Student: The target is a phosphohydrolase from Bacteroidales.

Target sequence: MNAGQTLEEKIVGVLHDVLEDTKLTVADLFFEGFSEVIVDAVHSLTKIENEDYNHYLNRVMQNDLATRVKLNDLTDNMDLRRLEVLSDDDVERMQKYLDAYNKLTDK

Starting binder: SPPLSLEEEGRQLSEAYRLKIRAIKERFAELGKSKEEAYREIMKSGKEFFESMEGDLKEAYYKRIKEEIRKSKGEDALEIFEEYAKAERRRRQ

In silico complex, binder last:
Amino acid sequence: MNAGQTLEEKIVGVLHDVLEDTKLTVADLFFEGFSEVIVDAVHSLTKIENEDYNHYLNRVMQNDLATRVKLNDLTDNMDLRRLEVLSDDDVERMQKYLDAYNKLTDK
Amino acid sequence: SPPLSLEEEGRQLSEAYRLKIRAIKERFAELGKSKEEAYREIMKSGKEFFESMEGDLKEAYYKRIKEEIRKSKGEDALEIFEEYAKAERRRRQ
Repeated sequence: MNAGQTLEEKIVGVLHDVLEDTKLTVADLFFEGFSEVIVDAVHSLTKIENEDYNHYLNRVMQNDLATRVKLNDLTDNMDLRRLEVLSDDDVERMQKYLDAYNKLTDK
Repeated sequence: SPPLSLEEEGRQLSEAYRLKIRAIKERFAELGKSKEEAYREIMKSGKEFFESMEGDLKEAYYKRIKEEIRKSKGEDALEIFEEYAKAERRRRQ
């Protein structure tokens, strides 16, 4: 049940997903009136080109809202029930998600 | 040639602003400044840019953003985006 997600968490999740699949930028979000709190979290969740994955996770961890959103994404991505078959590539991807989840929760 | 529609003007402004963002990123990299410093300048520049824009032109720009979301993520995503954008603007007032 998703009753515990705040409006800010829902907004950040949707915006991050939108930015990944469009040509929009975080600057475009100011034009729609989104607050700096929202925009900073979306920025923290956005990987920098050629960025080391652990460095990326450390940036996410410095933003509480981004951390909560990332944990929700990792939980959803690790839902194996959506897969018909677990390939070798799937196993590698699941291990990466689990490692990230443990890092963000263990600090 | 005929005058540009508001939608066409919005598209041209979006491209001009993206060029400005690229210039900020390149200049900050040349000066040895961090990507976070460039991000902050981009946010400030974007805020100033759109606060100075006329209402009709702002609306044309918003329509372009909505069309990009609809094309890439579909109608359901656009509805969620619009709902949240309205909620944020009301909260900021």

Tutor: Every structure and every change in binding here is predicted, and none is measured.

Student: The first trial is F49L in the binder's helix 2, where F49 has no steady hold on the target. Does the binder bind better with it?

Tutor: Yes, it is predicted to bind better. L49 packs on target F31, and binder K47 gains contact with target F30. The smaller leucine probably fits more easily beside this aromatic patch. This design becomes the reference.

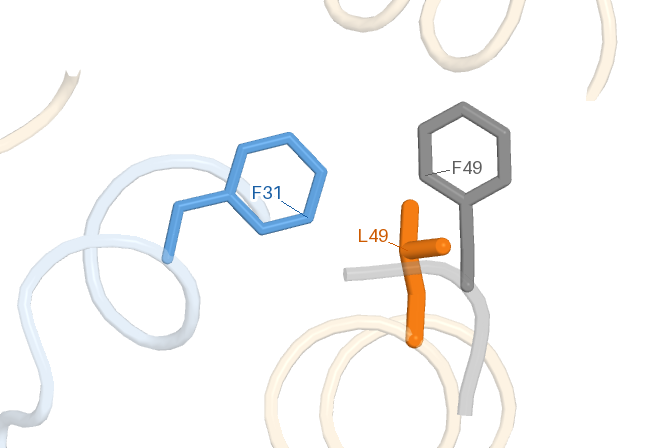
F49L beside target F31, with the old side chain gray, the new one orange and the target's residues blue. Each close-up shows one of several predicted models, with close polar atoms joined by dashes; only those that persist from model to model count as bonds in the text.

Student: Binder E36, in helix 2, hydrogen-bonds to target H43. True or false: E36Q makes a weaker binder.

Tutor: True, predicted binding weakens, and no reliable pose emerges. Glutamine can still hydrogen-bond, so the negative charge may be what matters. The reference stays.

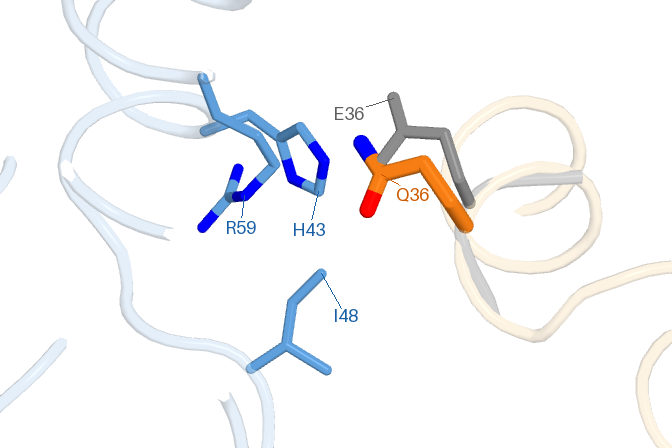
E36Q overlaid on the earlier pose, near target H43, I48 and R59.

Student: Binder K58 in helix 3 makes no steady contact, while Y84 in helix 4 rests on target L7, I11, F34 and I38. Do K58R and Y84H together help or hurt?

Tutor: They hurt badly in the prediction, leaving the pose uncertain. A smaller, more polar histidine plausibly covers that hydrophobic patch poorly, but the two mutations aren't separated.

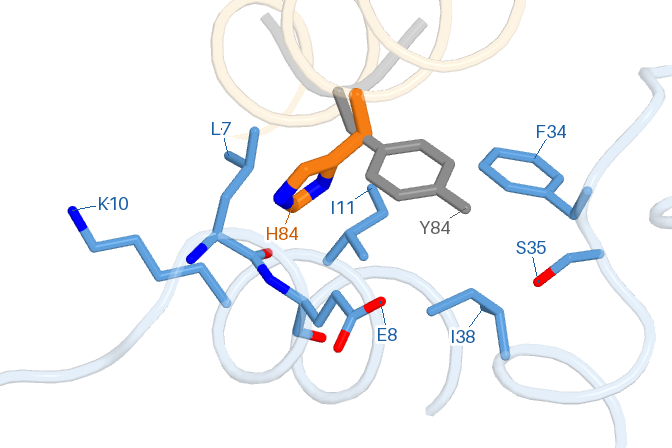
Y84H overlaid on the earlier pose, near target L7, I11, F34 and I38.

Student: Binder Y17 in helix 1 touches target A27 and F31, and I80 in helix 4 touches target K10, I11 and V14. Is binding better with Y17F and I80D?

Tutor: No, it is modelled as worse, with no dependable pose. Putting a charge against I11 and V14 could be costly, though Y17F may contribute.

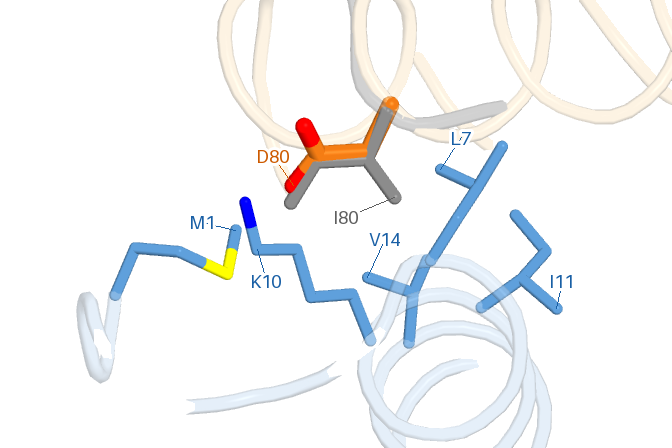
I80D near target K10, I11 and V14.

Student: Binder S72 in helix 3 only grazes target V18, D21 and T22. True or false: S72G weakens binding.

Tutor: True, and the predicted loss is large, with no clear pose. Such light contacts hardly explain it. Glycine may destabilize the helix, and it removes a hydroxyl near D21.

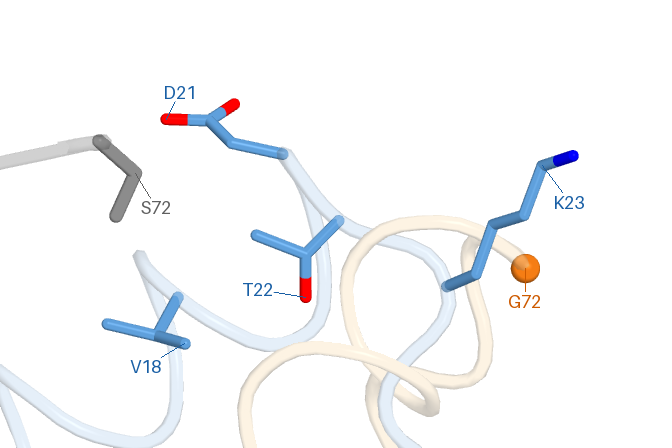
S72G overlaid on the earlier pose, near target V18, D21 and T22.

Student: Binder M43 in helix 2 lies against target F30 and V39. Does M43Y help or hurt?

Tutor: It is predicted to hurt, and the binder can't be placed with confidence. A rigid ring may not fit where a flexible chain does.

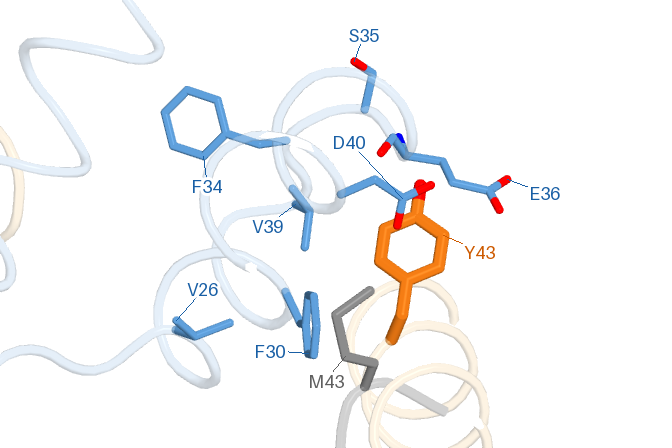
M43Y near target F30, E36 and V39.

Student: Back to binder Y17, on target A27 and F31. Does the binder bind better with Y17A?

Tutor: No, predicted binding is about the same. Alanine loses A27 but still touches F31, so the ring seems dispensable. That points toward I80D as the problem in the earlier pair, without proving it. The reference still carries only F49L.

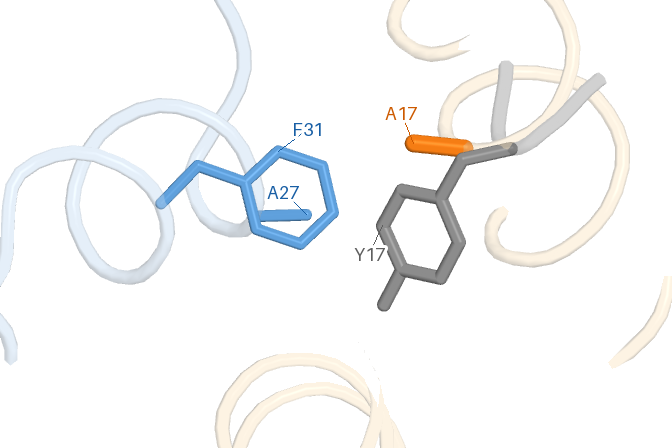
Y17A beside target A27 and F31.

Student: Binder I80 covers target K10, I11 and V14, and Y84 covers target L7, I11, F34 and I38. True or false: I80W with Y84W makes a weaker binder.

Tutor: True, much weaker by prediction, and without a trustworthy pose. Tryptophans on neighboring helical turns may overcrowd the patch, though either alone could be responsible.

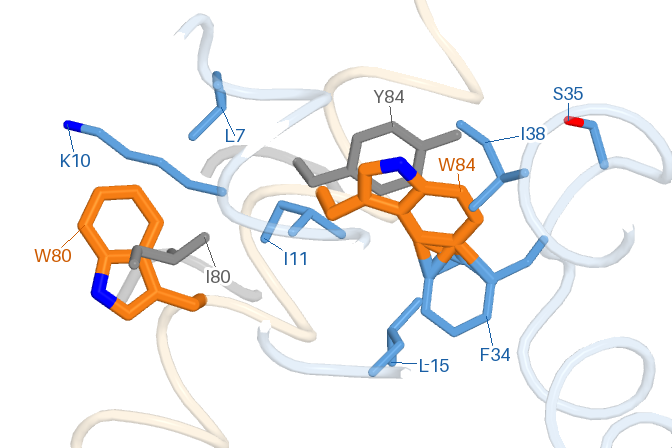
I80W and Y84W near target L7, K10, I11, F34 and I38.

Student: Binder Y61 in helix 3 packs against target F31. Does Y61F help or hurt?

Tutor: It helps predicted binding. F61 keeps F31 and also reaches target E32, which binder Y62 stops packing against. Dropping the hydroxyl may let the ring settle closer without burying a polar group. Y61F joins F49L in the reference.

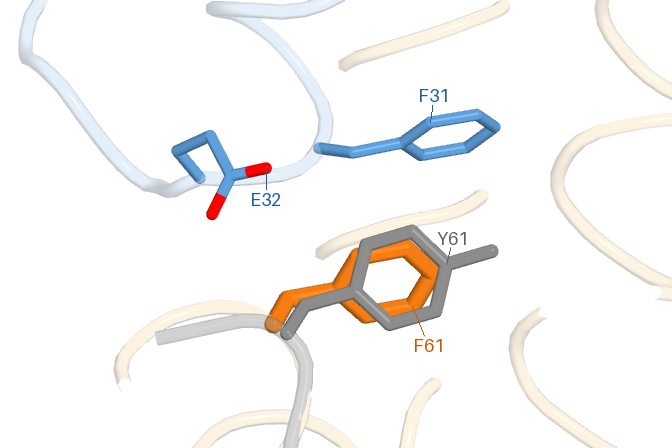
Y61F beside target F31 and E32.

Student: Binder E36 now just brushes target H43, and binder M43 packs on target F30 and E36. Is binding better with E36Q and M43E?

Tutor: No, it is computed to be far worse. Q36 has no steady contact. E43 keeps F30 but brings its negative charge close to the target's E36, and binder R40 loses its salt bridge to target D40. Repulsion seems likely, though this pair can't isolate it.

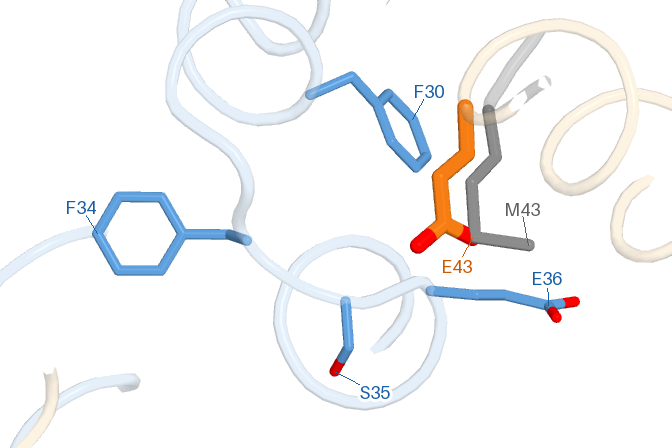
M43E near target F30 and E36, with the old binder overlaid on the new pose.

Student: Take M43E alone, replacing that same methionine on target F30 and E36. True or false: it weakens binding.

Tutor: True, predicted binding falls sharply. E43 again touches F30 and sits near target E36, while binder R18 loses its salt bridge to target D28. This mutation is enough for a large loss, probably because it sets acid against acid.

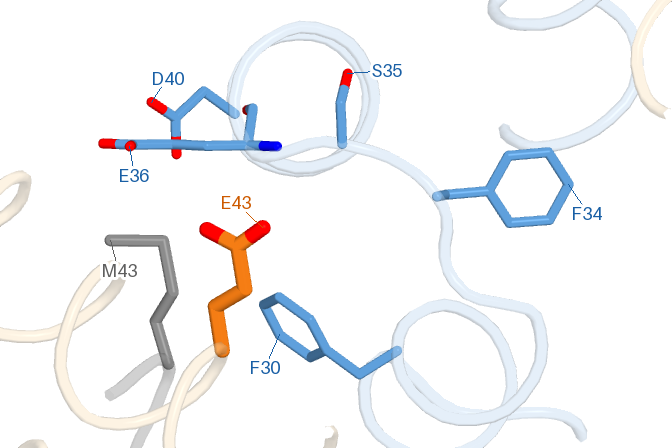
M43E near target F30, E36 and D40.

Student: Binder Y39 in helix 2 packs against target F30 and H43 and hydrogen-bonds to target D40. Does Y39I help or hurt?

Tutor: It hurts greatly in the model, which finds no convincing pose. Isoleucine lacks the ring's reach and the hydroxyl, so it probably gives up both packing and the hydrogen bond.

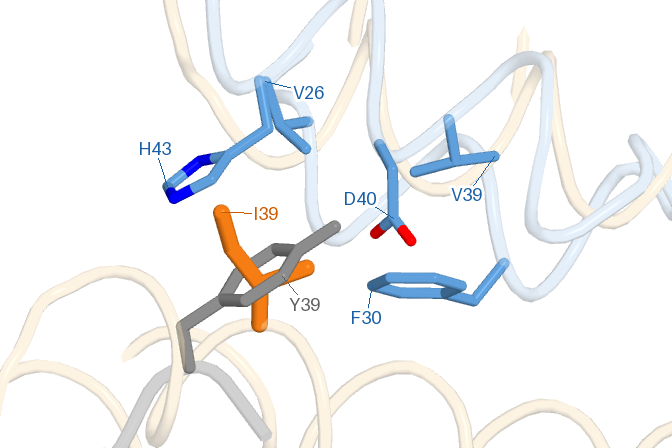
Y39I overlaid on the earlier pose, near target F30, D40 and H43.

Student: Now Y39I comes with Y62R. Binder Y39 has those same contacts, and Y62 in helix 3 lightly touches target E32. Does the binder bind better?

Tutor: No, it is predicted to be far worse, again with an uncertain pose. Arginine could in principle pair with E32, but no rescue appears. Since Y39I alone is so damaging, we learn little about Y62R.

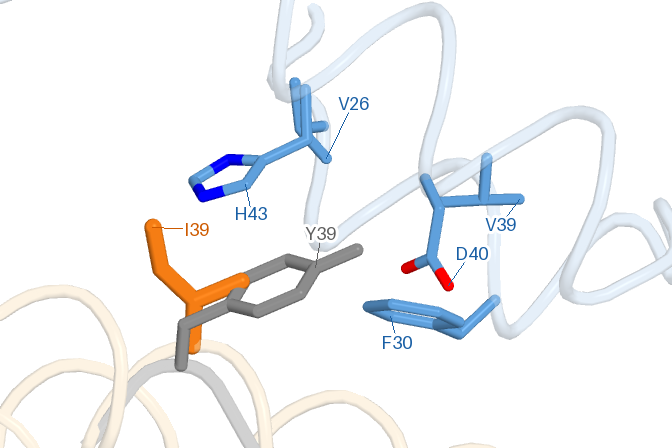
Y39I from this pair, overlaid on the earlier pose near target F30, D40 and H43.

Student: Binder K73 in helix 3 leans on target D17 and forms a salt bridge with target D21. True or false: K73M makes a weaker binder.

Tutor: True, it is expected to be much weaker. M73 packs on target D17 and V18, and binder I65 gains target L24. But the D21 bridge goes, along with binder R18's bridge to target D28 and I80's contact with target I11. Packing apparently can't replace a positive charge beside these aspartates.

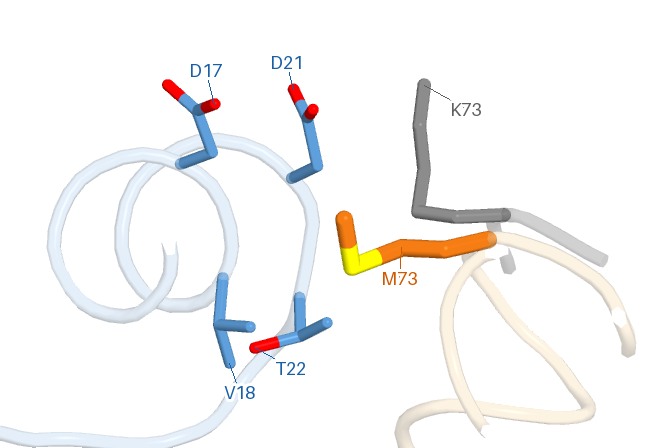
K73M near target D17, V18 and D21, with the old binder overlaid on the new pose.

Student: Do M43E and K73L help or hurt? They replace the methionine on target F30 and E36 and the lysine on target D17 and D21.

Tutor: They hurt predicted binding severely. E43 sits near the like charge of target E36 and loses F30, while L73 touches D17 and V18 with no salt bridge. Binder R64 gains a bridge to target D28, apparently not enough to compensate. M43E already causes a large loss, so leucine's share is unclear.

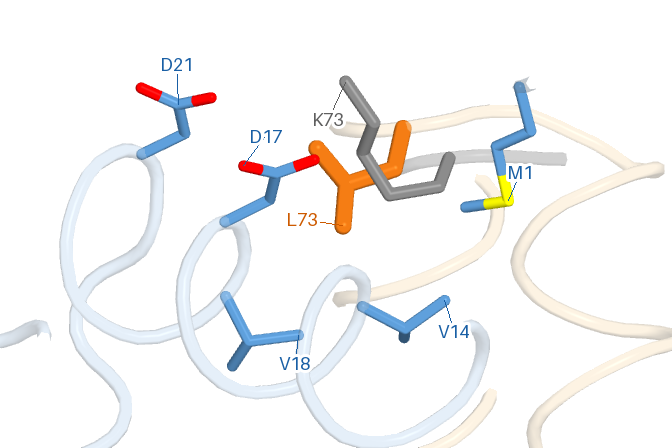
K73L near target D17, V18 and D21.

Student: Binder F50 in helix 2 spans target F31, E32 and G33. Is binding better with F50L?

Tutor: No, the prediction is worse. L50 keeps only F31, and the pose shifts. Some contacts appear, including a hydrogen bond from binder Y62 to F31's backbone, while others go, including binder M53 on F31 and the bridge from binder R18 to target D28. The broad ring probably helps hold the binder in register.

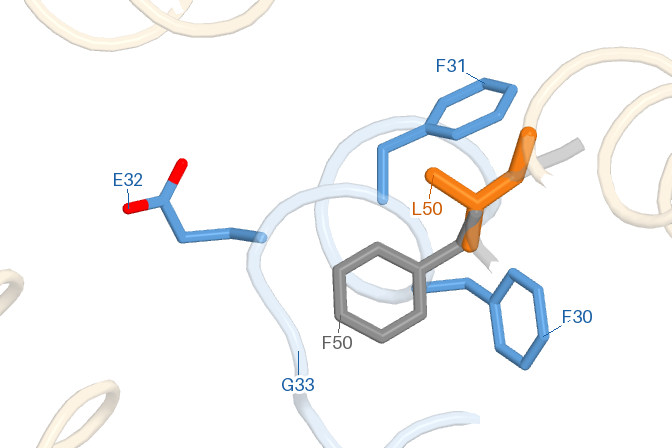
F50L beside target F31, E32 and G33.

Student: Binder K35 in helix 2 has no steady contact in the reference. True or false: K35R weakens binding.

Tutor: True, modelled binding is weaker. R35 hydrogen-bonds to target H43 and packs on target I48, and binder Y62 regains target E32. However, R35 also comes close to target R59, and that repulsion may outweigh the gains.

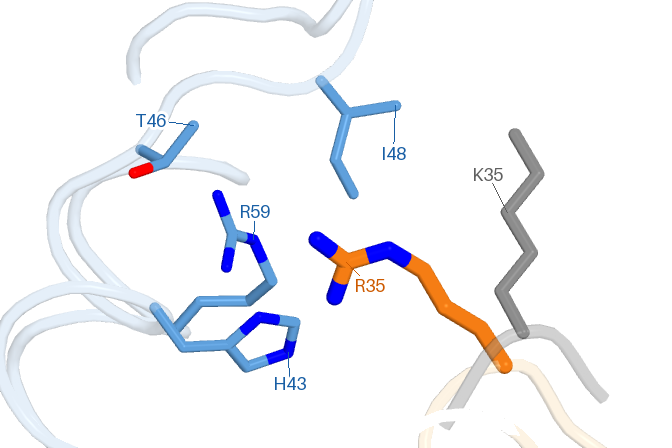
K35R near target H43, I48 and R59.

Student: Do K35D and M43R help or hurt? Binder K35 has no steady partner, and M43 lies on target F30 and E36.

Tutor: They are predicted to help. R43 keeps both packing contacts and forms salt bridges with target E36 and D40, while D35 makes no steady contact. Binder R40 loses its bridge to target D40, and K73 its bridge to target D21. Arginine's long, positive side chain plausibly suits a ring bordered by acids, but neither mutation is tried alone, so the credit can't be divided. Both enter the reference.

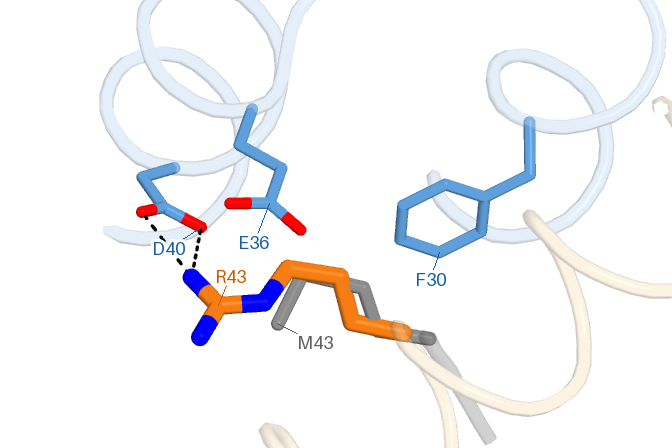
M43R near target F30, E36 and D40.

Student: In this reference, binder Y39 still packs on target F30 and H43 and hydrogen-bonds to target D40. Does the binder bind better with Y39I here?

Tutor: No, predicted binding is far worse, with no reliable pose. R43 also reaches F30 and D40, yet it apparently can't stand in for the tyrosine.

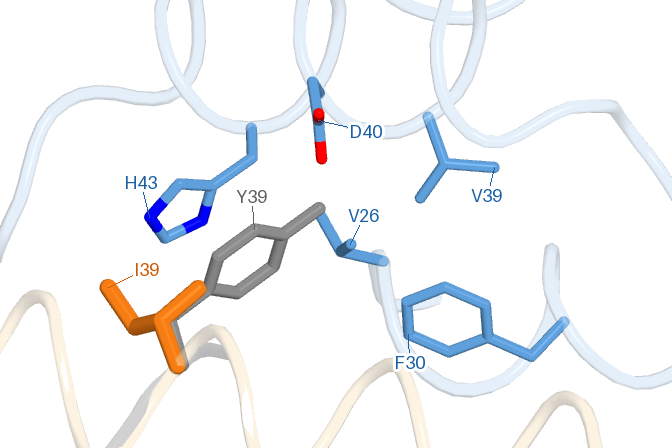
Y39I overlaid on the reference pose, near target F30, D40 and H43.

Student: Which design is best overall?

Tutor: The one carrying K35D, M43R, F49L and Y61F. It is predicted to bind far better than the start, with a confidently modelled interface.

Final binder: SPPLSLEEEGRQLSEAYRLKIRAIKERFAELGKSDEEAYREIRKSGKELFESMEGDLKEAFYKRIKEEIRKSKGEDALEIFEEYAKAERRRRQ

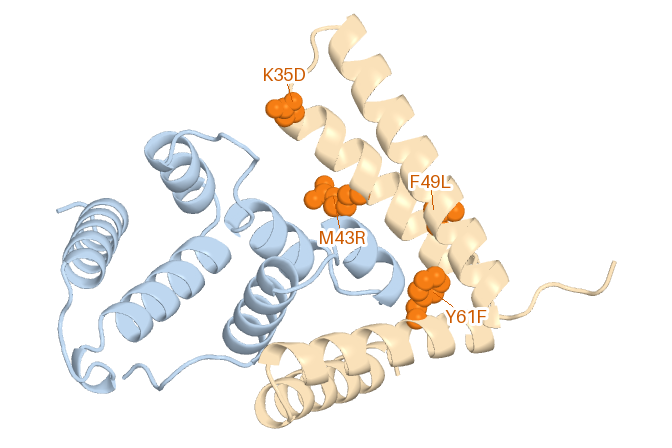
The final complex, with the target pale blue, the binder pale orange and the side chains that differ from the start as orange spheres.

Student: What does this target want from a binder?

Tutor: The predictions favor a well-fitted hydrophobic cluster around target F31, with leucine at binder position 49 and phenylalanine at 50 and 61. The ring at 17 matters little. On the patch around target I11, V14 and F34, they favor keeping binder I80 and Y84, although those are changed only in paired mutations.

Where target F30 meets the acidic E36 and D40, they favor tyrosine at binder 39 for packing and hydrogen bonding, and arginine at 43, at least alongside D35. Near target D17 and D21, they favor keeping binder S72 and the positive K73. In the final model, S72 hydrogen-bonds to D21 and K73 forms a salt bridge with D17.

On the binder, they argue against glutamate or tyrosine at 43, isoleucine at 39, leucine at 50, glycine at 72 and an uncharged residue at 73. They also disfavor glutamine at 36, arginine at 35 near target R59, and two tryptophans at 80 and 84.